# Side-chain replacements in a nanobody against a phage terminase small subunit

A glutamate on one of the target's helices stood out at this site, ringed by hydrogen bonds from the binder's CDR3 loop. The target was a P27 family phage terminase small subunit from Coriobacteriia, and the binder was a nanobody of 118 residues. Every structure and every change in binding described here came from computation rather than measurement.

Target sequence: MPPTKPPGIARDAFKSAKWDELTQGRNFTMSDMPVLALLVQWYAVVQRCIDDMSDAGGQVAYQNDMGDLKALPQIGIMKQASAEIRQLNKQLGINDEAGRRPPLAARPSSSPS

Starting binder: EVQLVESGGGLVQPGGSLRLSCAASGYSLRFYDMGWYRQAPGKGREFVAAISWDGDTNYADSVKGRFTISRDNSKNTVYLQMNSLRAEDTAVYYCAALVVTSISNYYWGQGTQVTVSS

This is the structural model for those sequences.
């Protein structure tokens, strides 16, 4: 059975567009559906982090009361989300499919977690 | 829309070195994964090296140990240091950018020619 876009993804414009981008030109099974859905949610997390930092004037750091420069919490979240995205793409074969568009980055595997 | 401009290509002898640059104007590359690809005459486009928005790198086997990709977000620029160049490295080198939330909306530079010949 070809995969059907989950309702929660279909109702969100960003997630719906991401689902379409991920599934275009690829064949996934019903057993891939939970992994595809999770991947879409991680992309949404990354976009939220970018949007939050844009609302804060585009900064990636702040100065604490002691004068130290500290990374915004969103940077750490994005690093973790990026690692999860790489693992899910590998599991889905998105970056390893022969004869499709080459990946921009053939990122190294993250540590197993 | 991101516009990328490569520079630093040229003619070099085997064993020589070149440093390619890729810069964007008007747009921050901070949240972009960046890469270098190359295309030799009569061949398809080939992956060379990539650097993620947060600094992780990856290389094609054919260039490991000879090429180094790096980025300087303060200059909005990505570099490819190419050492120990060989005739097989002759190609047009393209910079590519992909925002971290996309898998398909690539931006490409115009390319810079690298020729390795005695």
């Amino acid at each position: 059975m070809p995969p059907t876009k989950p309702p929660g993804i279909a109702r969100d414009a960003f997630k719906s567009a991401k689902w379409d981008e991920l599934t275009q030109g690829r064949n996934f099974t019903m057993s891939d559906m939970p992994v595809l859905a999770l991947l879409v949610q991680w992309y949404a997390v990354v976009q939220r982090c970018i949007d939050d930092m844009s609302d804060a004037g585009g900064q990636v750091a702040y100065q604490n009361d002691m004068g130290d420069l500290k990374a915004l919490p969103q940077i750490g979240i994005m690093k973790q989300a990026s690692a999860e995205i790489r693992q899910l793409n590998k599991q889905l074969g998105i970056n390893d499919e022969a004869g499709r568009r080459p990946p921009l980055a053939a990122r190294p595997s993250s540590s197993p977690s | 829309e991101v516009q990328l401009v490569e520079s630093g290509g040229g003619l070099v002898q085997p064993g020589g070195s070149l440093r390619l640059s890729c810069a964007a104007s008007g747009y921050s590359l901070r949240f972009y994964d960046m890469g270098w690809y190359r295309q030799a005459p009569g061949k398809g486009r080939e992956f060379v090296a990539a650097i993620s928005w947060d600094g992780d790198t990856n290389y094609a086997d054919s260039v490991k140990g000879r090429f180094t990709i790096s980025r300087d977000n303060s200059k909005n620029t990505v570099y490819l240091q190419m050492n120990s160049l060989r005739a097989e490295d002759t190609a047009v080198y393209y910079c590519a950018a992909l925002v971290v939330t996309s898998i398909s909306n690539y931006y490409w530079g115009q390319g810079t020619q690298v020729t390795v010949s005695s």

Residues are numbered sequentially along each chain, not by an antibody convention. In the starting model, binder residues S102, I103 and S104 surrounded that glutamate, target E21, while binder T101 reached target K18, V46 and Q47. Binder F31 and W53 lay against a largely hydrophobic surface that included target I75 and M78, and binder D56 paired with target R86. Each variant was made from the running best and compared with it.

1. It was through L98W that the binder was modified, and its predicted affinity for the target fell. The CDR3 leucine had only grazed L104 in the target's tail. With tryptophan, the binder could not be placed reliably. The large ring may have crowded the base of the loop, though so faint a contact explained little. The starting design remained the running best.

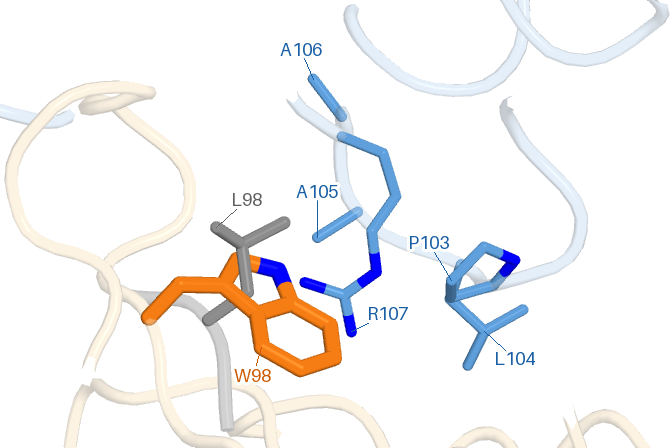
L98W near target P103 to R107, with the old side chain in gray, the new one in orange and target residues in blue. Dashes in these pictures mark polar contacts in a single prediction; only those that persist from model to model count as bonds in the text.

2. The D54N/N58S/L98N variant was predicted to bind far less tightly than the running best, and was dropped. In CDR2, D54 had brushed target K79 and N58 had made no lasting contact, while L98 had skimmed the target's tail. The variant's position on the target was uncertain. Losing a negative charge near a lysine, or a hydrophobic side chain in CDR3, might have mattered, but neither was isolated.

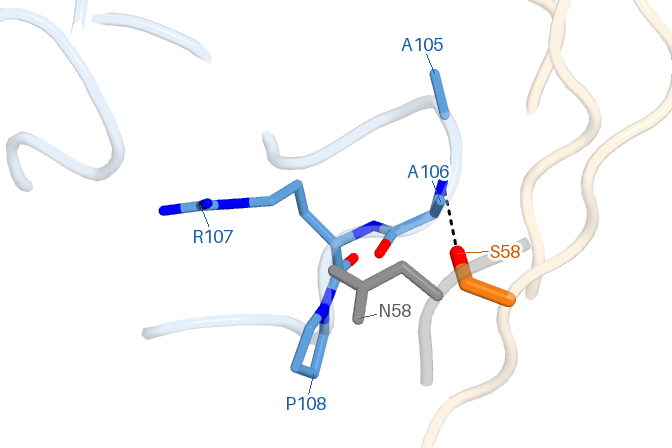
N58S near target A105, A106, R107 and P108.

3. Introducing F31N/N58R/T101D greatly decreased the binder's predicted affinity, and no dependable binding geometry emerged. F31 in CDR1 had covered target I50, M53, I75 and M78. T101 in CDR3 had rested against target V46 and Q47, with hydrogen bonds to Q47 and, through its backbone, K18. Position 58 had been idle. Asparagine and aspartate are poor partners for hydrophobic surfaces, a plausible but unproven cause. The variant was set aside.

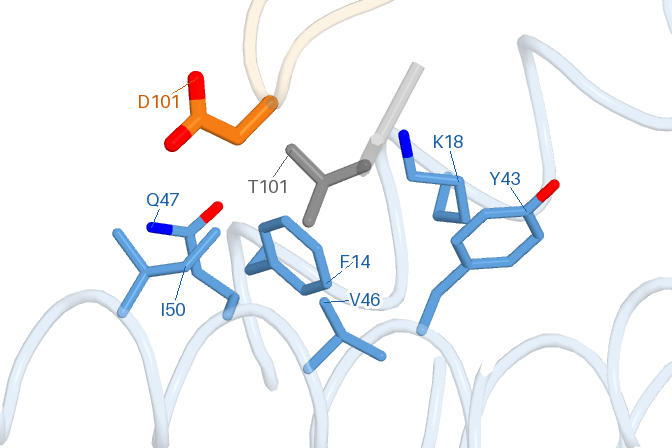
T101D, overlaid on the earlier design's pose, among target K18, Y43, V46, Q47 and I50.

4. With S102A/S104R/Y106N, predicted affinity fell steeply, and the running best stood. Both CDR3 serines had hydrogen-bonded to target E21, and binder Y106 had lain against target L104 and bonded to its backbone. The variant could not be positioned with confidence. Arginine might seem a natural partner for glutamate, but its long side chain may not have reproduced the serines' short-range bonds. The simultaneous loss of the tyrosine left the cause open.

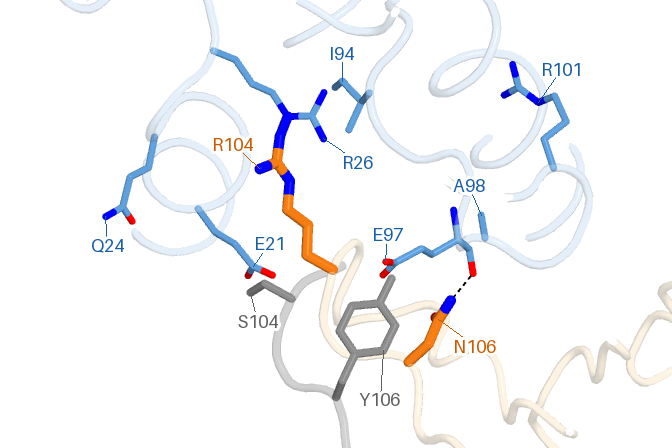
S104R and Y106N near target E21, Q24, R26, E97 and R101.

5. The W53F/N58R/V100T/S104G variant was expected to bind much more weakly than the running best, and was discarded. W53 in CDR2 had lain across target I75, M78 and K79 and hydrogen-bonded to S82, a bond that phenylalanine's side chain cannot make. Glycine removed the S104 hydroxyl that faced target E21. Binder V100 had lightly touched the surface around target V46 and I50, and N58 had no steady partner. The variant's placement was unreliable, perhaps because separate anchors were disturbed together.

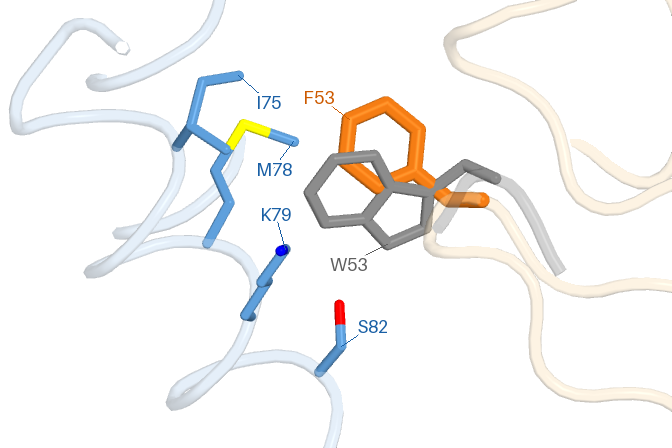
W53F, overlaid on the earlier design's pose, beside target I75, M78, K79 and S82.

6. Introducing R30Y/D56N/N58S/S104N increased predicted affinity, and this variant became the running best. In CDR1, Y30 settled against target V60, which arginine had only brushed. N56 gave up the salt bridge to target R86 but stayed against it, and S58 grazed target E97 and A98. N104 kept its backbone bond to target E21 and also bonded to E21's backbone and to R26, as suits an amide that can both donate and accept. The binder shifted, bringing its I103 against target K18 and Y43 and its framework R45 against target P108, while its Y106 no longer rested on target L104. No single replacement could claim the gain.

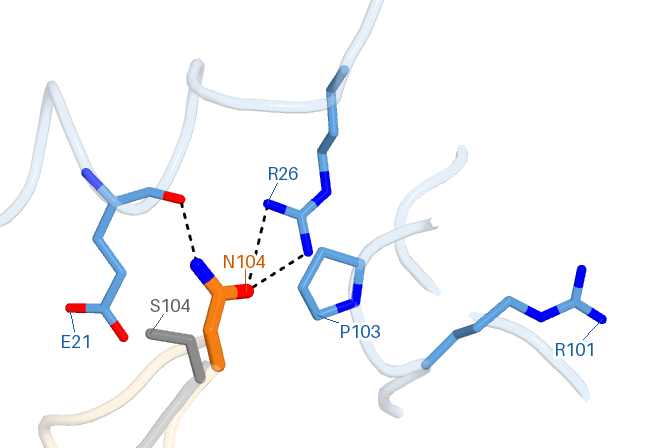
S104N with target E21, R26, R101 and P103.

7. The binder was modified through Y30M/A50S/W53R/N104T, and its predicted affinity dropped sharply. These replacements removed the ring resting on target V60, the indole spanning target I75, M78 and K79, and the amide that reached target R26. Binder A50 had no regular contact. No convincing complex was obtained. Arginine at 53 would have brought a positive charge close to target K79, one possible cause among several. The running best was kept.

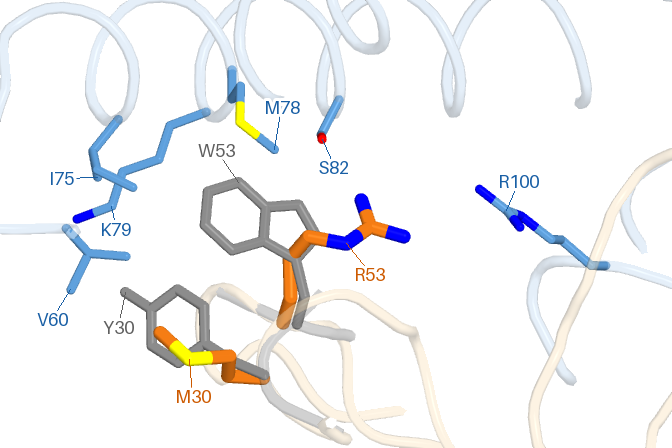
W53R and Y30M, overlaid on the earlier design's pose, near target V60, I75, M78, K79 and S82.

8. The W53Q/S58F/S102M variant was predicted to bind far less tightly than the running best, and went no further. Glutamine lacked the broad face that W53 had offered the target's helix, and methionine lacked the hydroxyl that S102 had offered target E21. Binder S58 had been only marginally involved. The binding geometry was again uncertain. The loss of W53 was a recurring suspect, although it had always come with other changes.

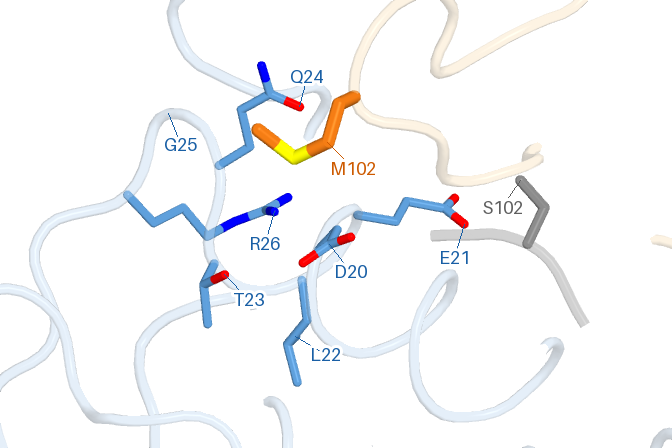
S102M, overlaid on the earlier design's pose, near target residues D20 to R26.

9. Introducing L98K increased the binder's predicted affinity, and the lysine was carried forward. The leucine had by now only brushed target R100, and the lysine made no lasting contact at all. The binder shifted, its W108 met target P103, and its I103 lost a backbone bond to target E21. These contacts did not readily explain the gain. Since tryptophan here had fared worse in an earlier background, any benefit probably depended on the particular side chain and acted indirectly.

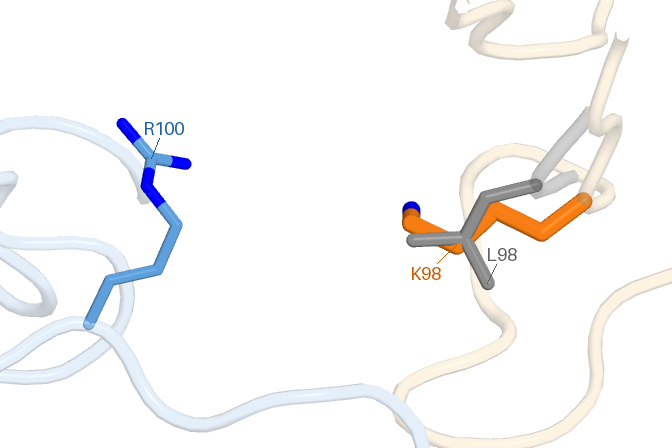
L98K near target R100.

10. It was through S102E that the binder was next modified, and its predicted affinity held about steady. In the running best, this serine only grazed target K18. The glutamate sat close to the like charge of target E21, and binder V100 lost contact with target V46. Neither change carried a clear cost, suggesting that the serine was not essential. The replacement was not kept.

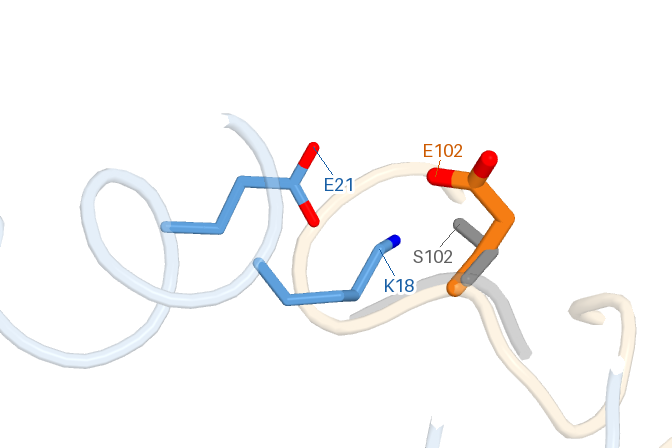
S102E beside target K18 and E21.

11. Taken alone, I103Y was predicted to leave the binder far weaker than the running best. The CDR3 isoleucine had nestled among target K18, E21, L22 and Y43, and the tyrosine variant had no trustworthy placement. This single replacement pointed to a snug site that suited a branched aliphatic side chain better than a longer ring with a polar tip. Isoleucine stayed.

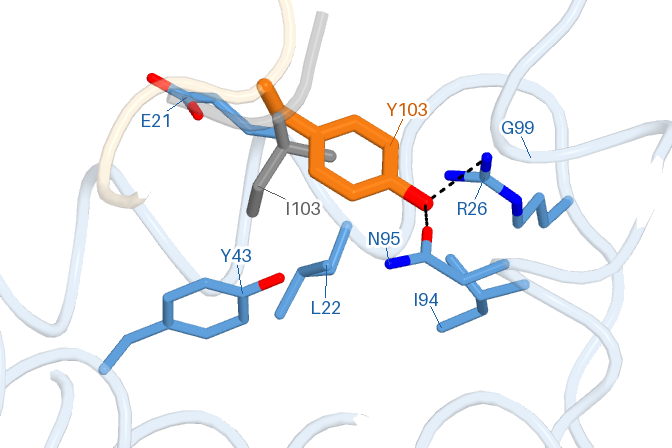
I103Y with target E21, L22, R26, Y43 and I94.

12. Introducing V99H raised predicted affinity, giving a new running best. The CDR3 valine had made no consistent contact, and histidine only skimmed target I50. Further along the loop, however, binder I103 and N104 regained backbone bonds to target E21, while binder T101 lost its contact with target V46 and its bond to Q47. The histidine may therefore have helped by reseating the loop around the glutamate.

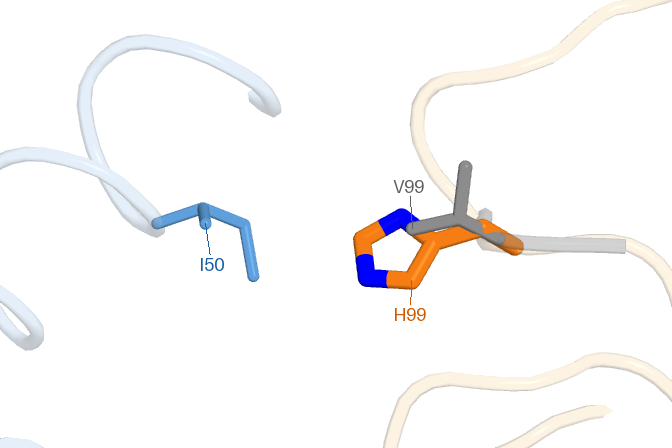
V99H near target I50.

13. When the binder was modified through Y106R, its predicted affinity stayed about level. The CDR3 tyrosine had only glanced off target P103. Arginine lay against target D96 and formed a salt bridge with it as the binder shifted. An exposed ion pair on a probably flexible tail may barely repay the cost of shedding water and losing motion. The running best was unchanged.

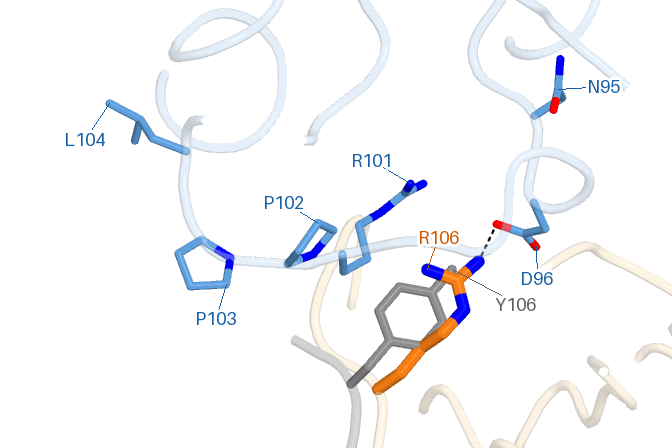
Y106R near target N95, D96, R101 and P103.

14. Taken alone, the F31S variant was expected to bind much less tightly than the running best, and phenylalanine was retained. Its ring had spanned target I50, M53, V60, I75 and M78, whereas serine reached only I50. The binder shifted, with new contacts from its Y30 and T101, but its N56 left target R86, its V100 left V46 and its I103 lost the backbone bond to E21. Filling this hydrophobic patch apparently helped to hold the whole interface in register.

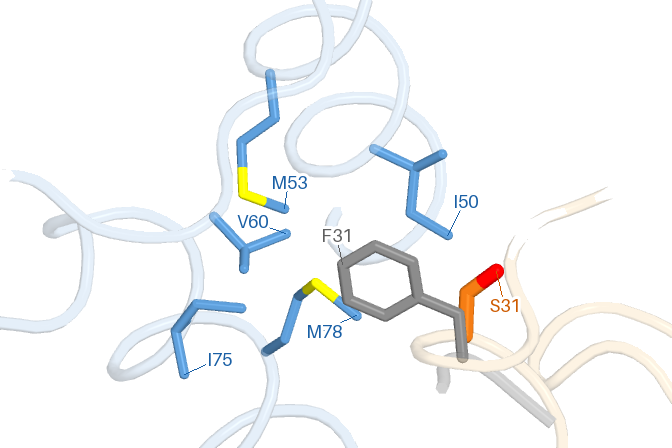
F31S among target I50, M53, V60, I75 and M78.

15. Introducing S52E left predicted affinity essentially unchanged, and it was not adopted. The CDR2 serine had just touched target R86, while glutamate lay against that arginine and formed a salt bridge. The binder moved, and its D54 lost contact with target K79. That loss, or the cost of desolvating the charges, may have offset the new pair.

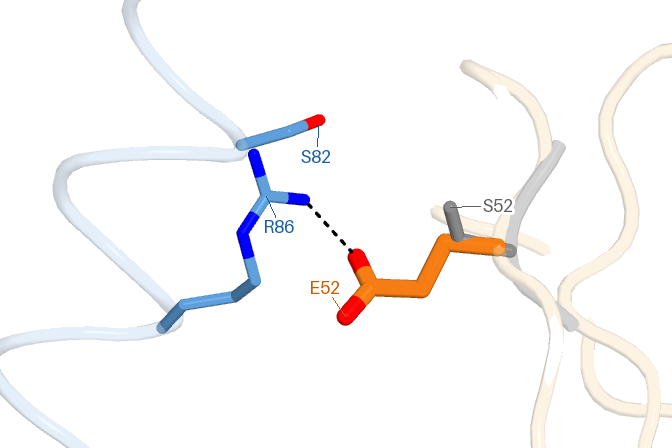
S52E beside target S82 and R86.

16. It was through S52G/S58R/Y106R that the binder was modified, and its predicted affinity rose, making this the running best. G52 gave up the serine's faint contact with target R86. R58 reached target N95, where serine had found no steady partner, and R106 grazed target E97 in place of P103. The binder shifted, and its D54 parted from target K79. Y106R alone had been neutral, so the gain presumably involved the CDR2 replacements or the combination. Arginine at 58 had also appeared in variants that fared badly, a reminder that a group's outcome need not apply to each member.

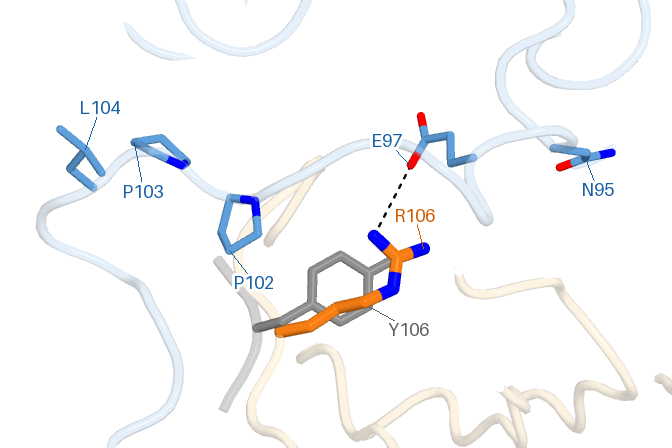
Y106R near target N95, E97, P102, P103 and L104.

17. The V100L/T101Y/S102K/I103W variant was predicted to bind far more weakly than the running best, and was dropped. Binder V100 had rested on target V46 and I50, T101 had met K18 and Q47, S102 had bonded to E21, and I103 had filled the space beside L22 and Y43. Every replacement added bulk, and the binder could no longer be located reliably. Overcrowding was a reasonable inference, consistent with I103Y.

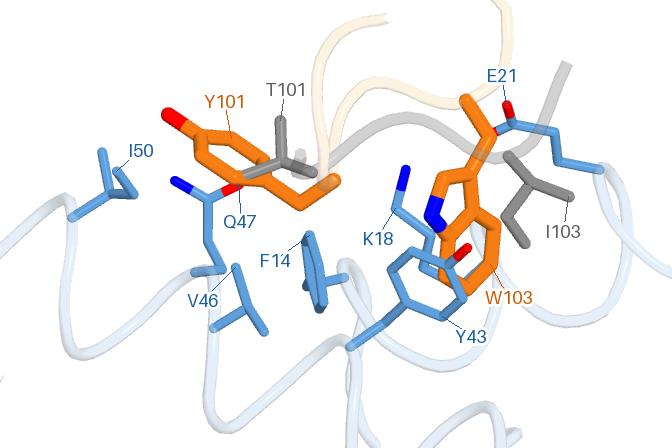
T101Y and I103W, overlaid on the earlier design's pose, among target K18, E21, Y43, V46, Q47 and I50.

18. Introducing L29I made no appreciable difference to predicted affinity. Neither side chain at this CDR1 position kept contact with the target, and exchanging such similar hydrophobic residues probably disturbed the loop very little. Leucine remained.

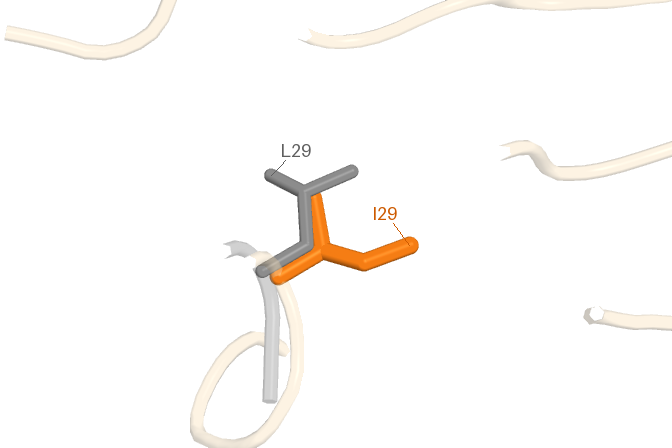
L29I, with no target residue close enough to be drawn.

19. With N56I, the binder's predicted affinity held roughly steady. The CDR2 asparagine had both leaned against target R86 and hydrogen-bonded to it, whereas isoleucine kept only the close contact. The bond was apparently dispensable, or was compensated by nonpolar contact with the arginine. Asparagine was kept.

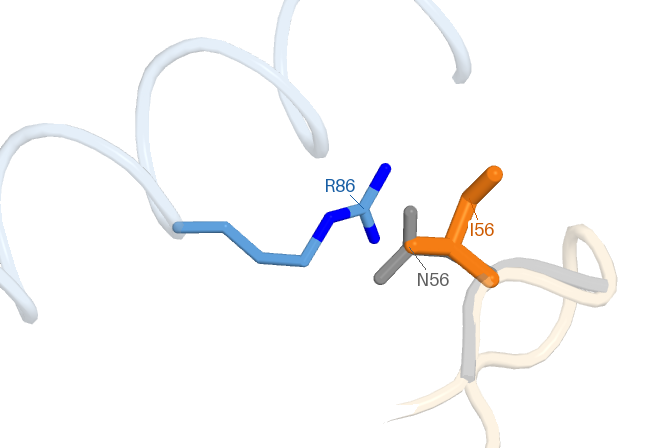
N56I beside target R86.

The best design overall was variant 16, which carried R30Y/S52G/D56N/N58R/L98K/V99H/S104N/Y106R relative to the start. It was predicted to bind far better than the starting design, with a confidently modelled interface.

Final binder: EVQLVESGGGLVQPGGSLRLSCAASGYSLYFYDMGWYRQAPGKGREFVAAIGWDGNTRYADSVKGRFTISRDNSKNTVYLQMNSLRAEDTAVYYCAAKHVTSINNRYWGQGTQVTVSS

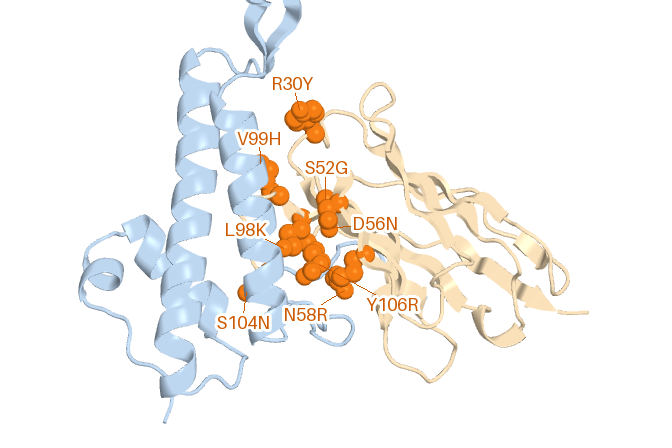
The whole final complex, with the target in pale blue, the binder in pale orange and the side chains that differ from the start as orange spheres.

For this target, the predictions favored two hydrophobic anchors, each supported by a single replacement: a large ring at binder position 31, over target I50, M53, V60, I75 and M78, and a branched aliphatic side chain at 103, beside target L22 and Y43. Tryptophan at 53, lying on the target's helix and bonding to S82, also looked worth preserving, though it was never replaced alone.

Around target E21, the favored design used compact CDR3 residues and backbone hydrogen bonds, with asparagine at 104 also reaching target R26. Binder D54 and N56 engaged target R86, and binder R58 reached target N95. Lysine at 98 and histidine at 99 each improved predicted binding with little direct contact. Added salt bridges from positions 52 and 106 brought no clear gain by themselves. Above all, the predictions argued against a small polar residue at 31, a bulky aromatic at 103, and enlarging the stretch from 100 to 103 as a whole.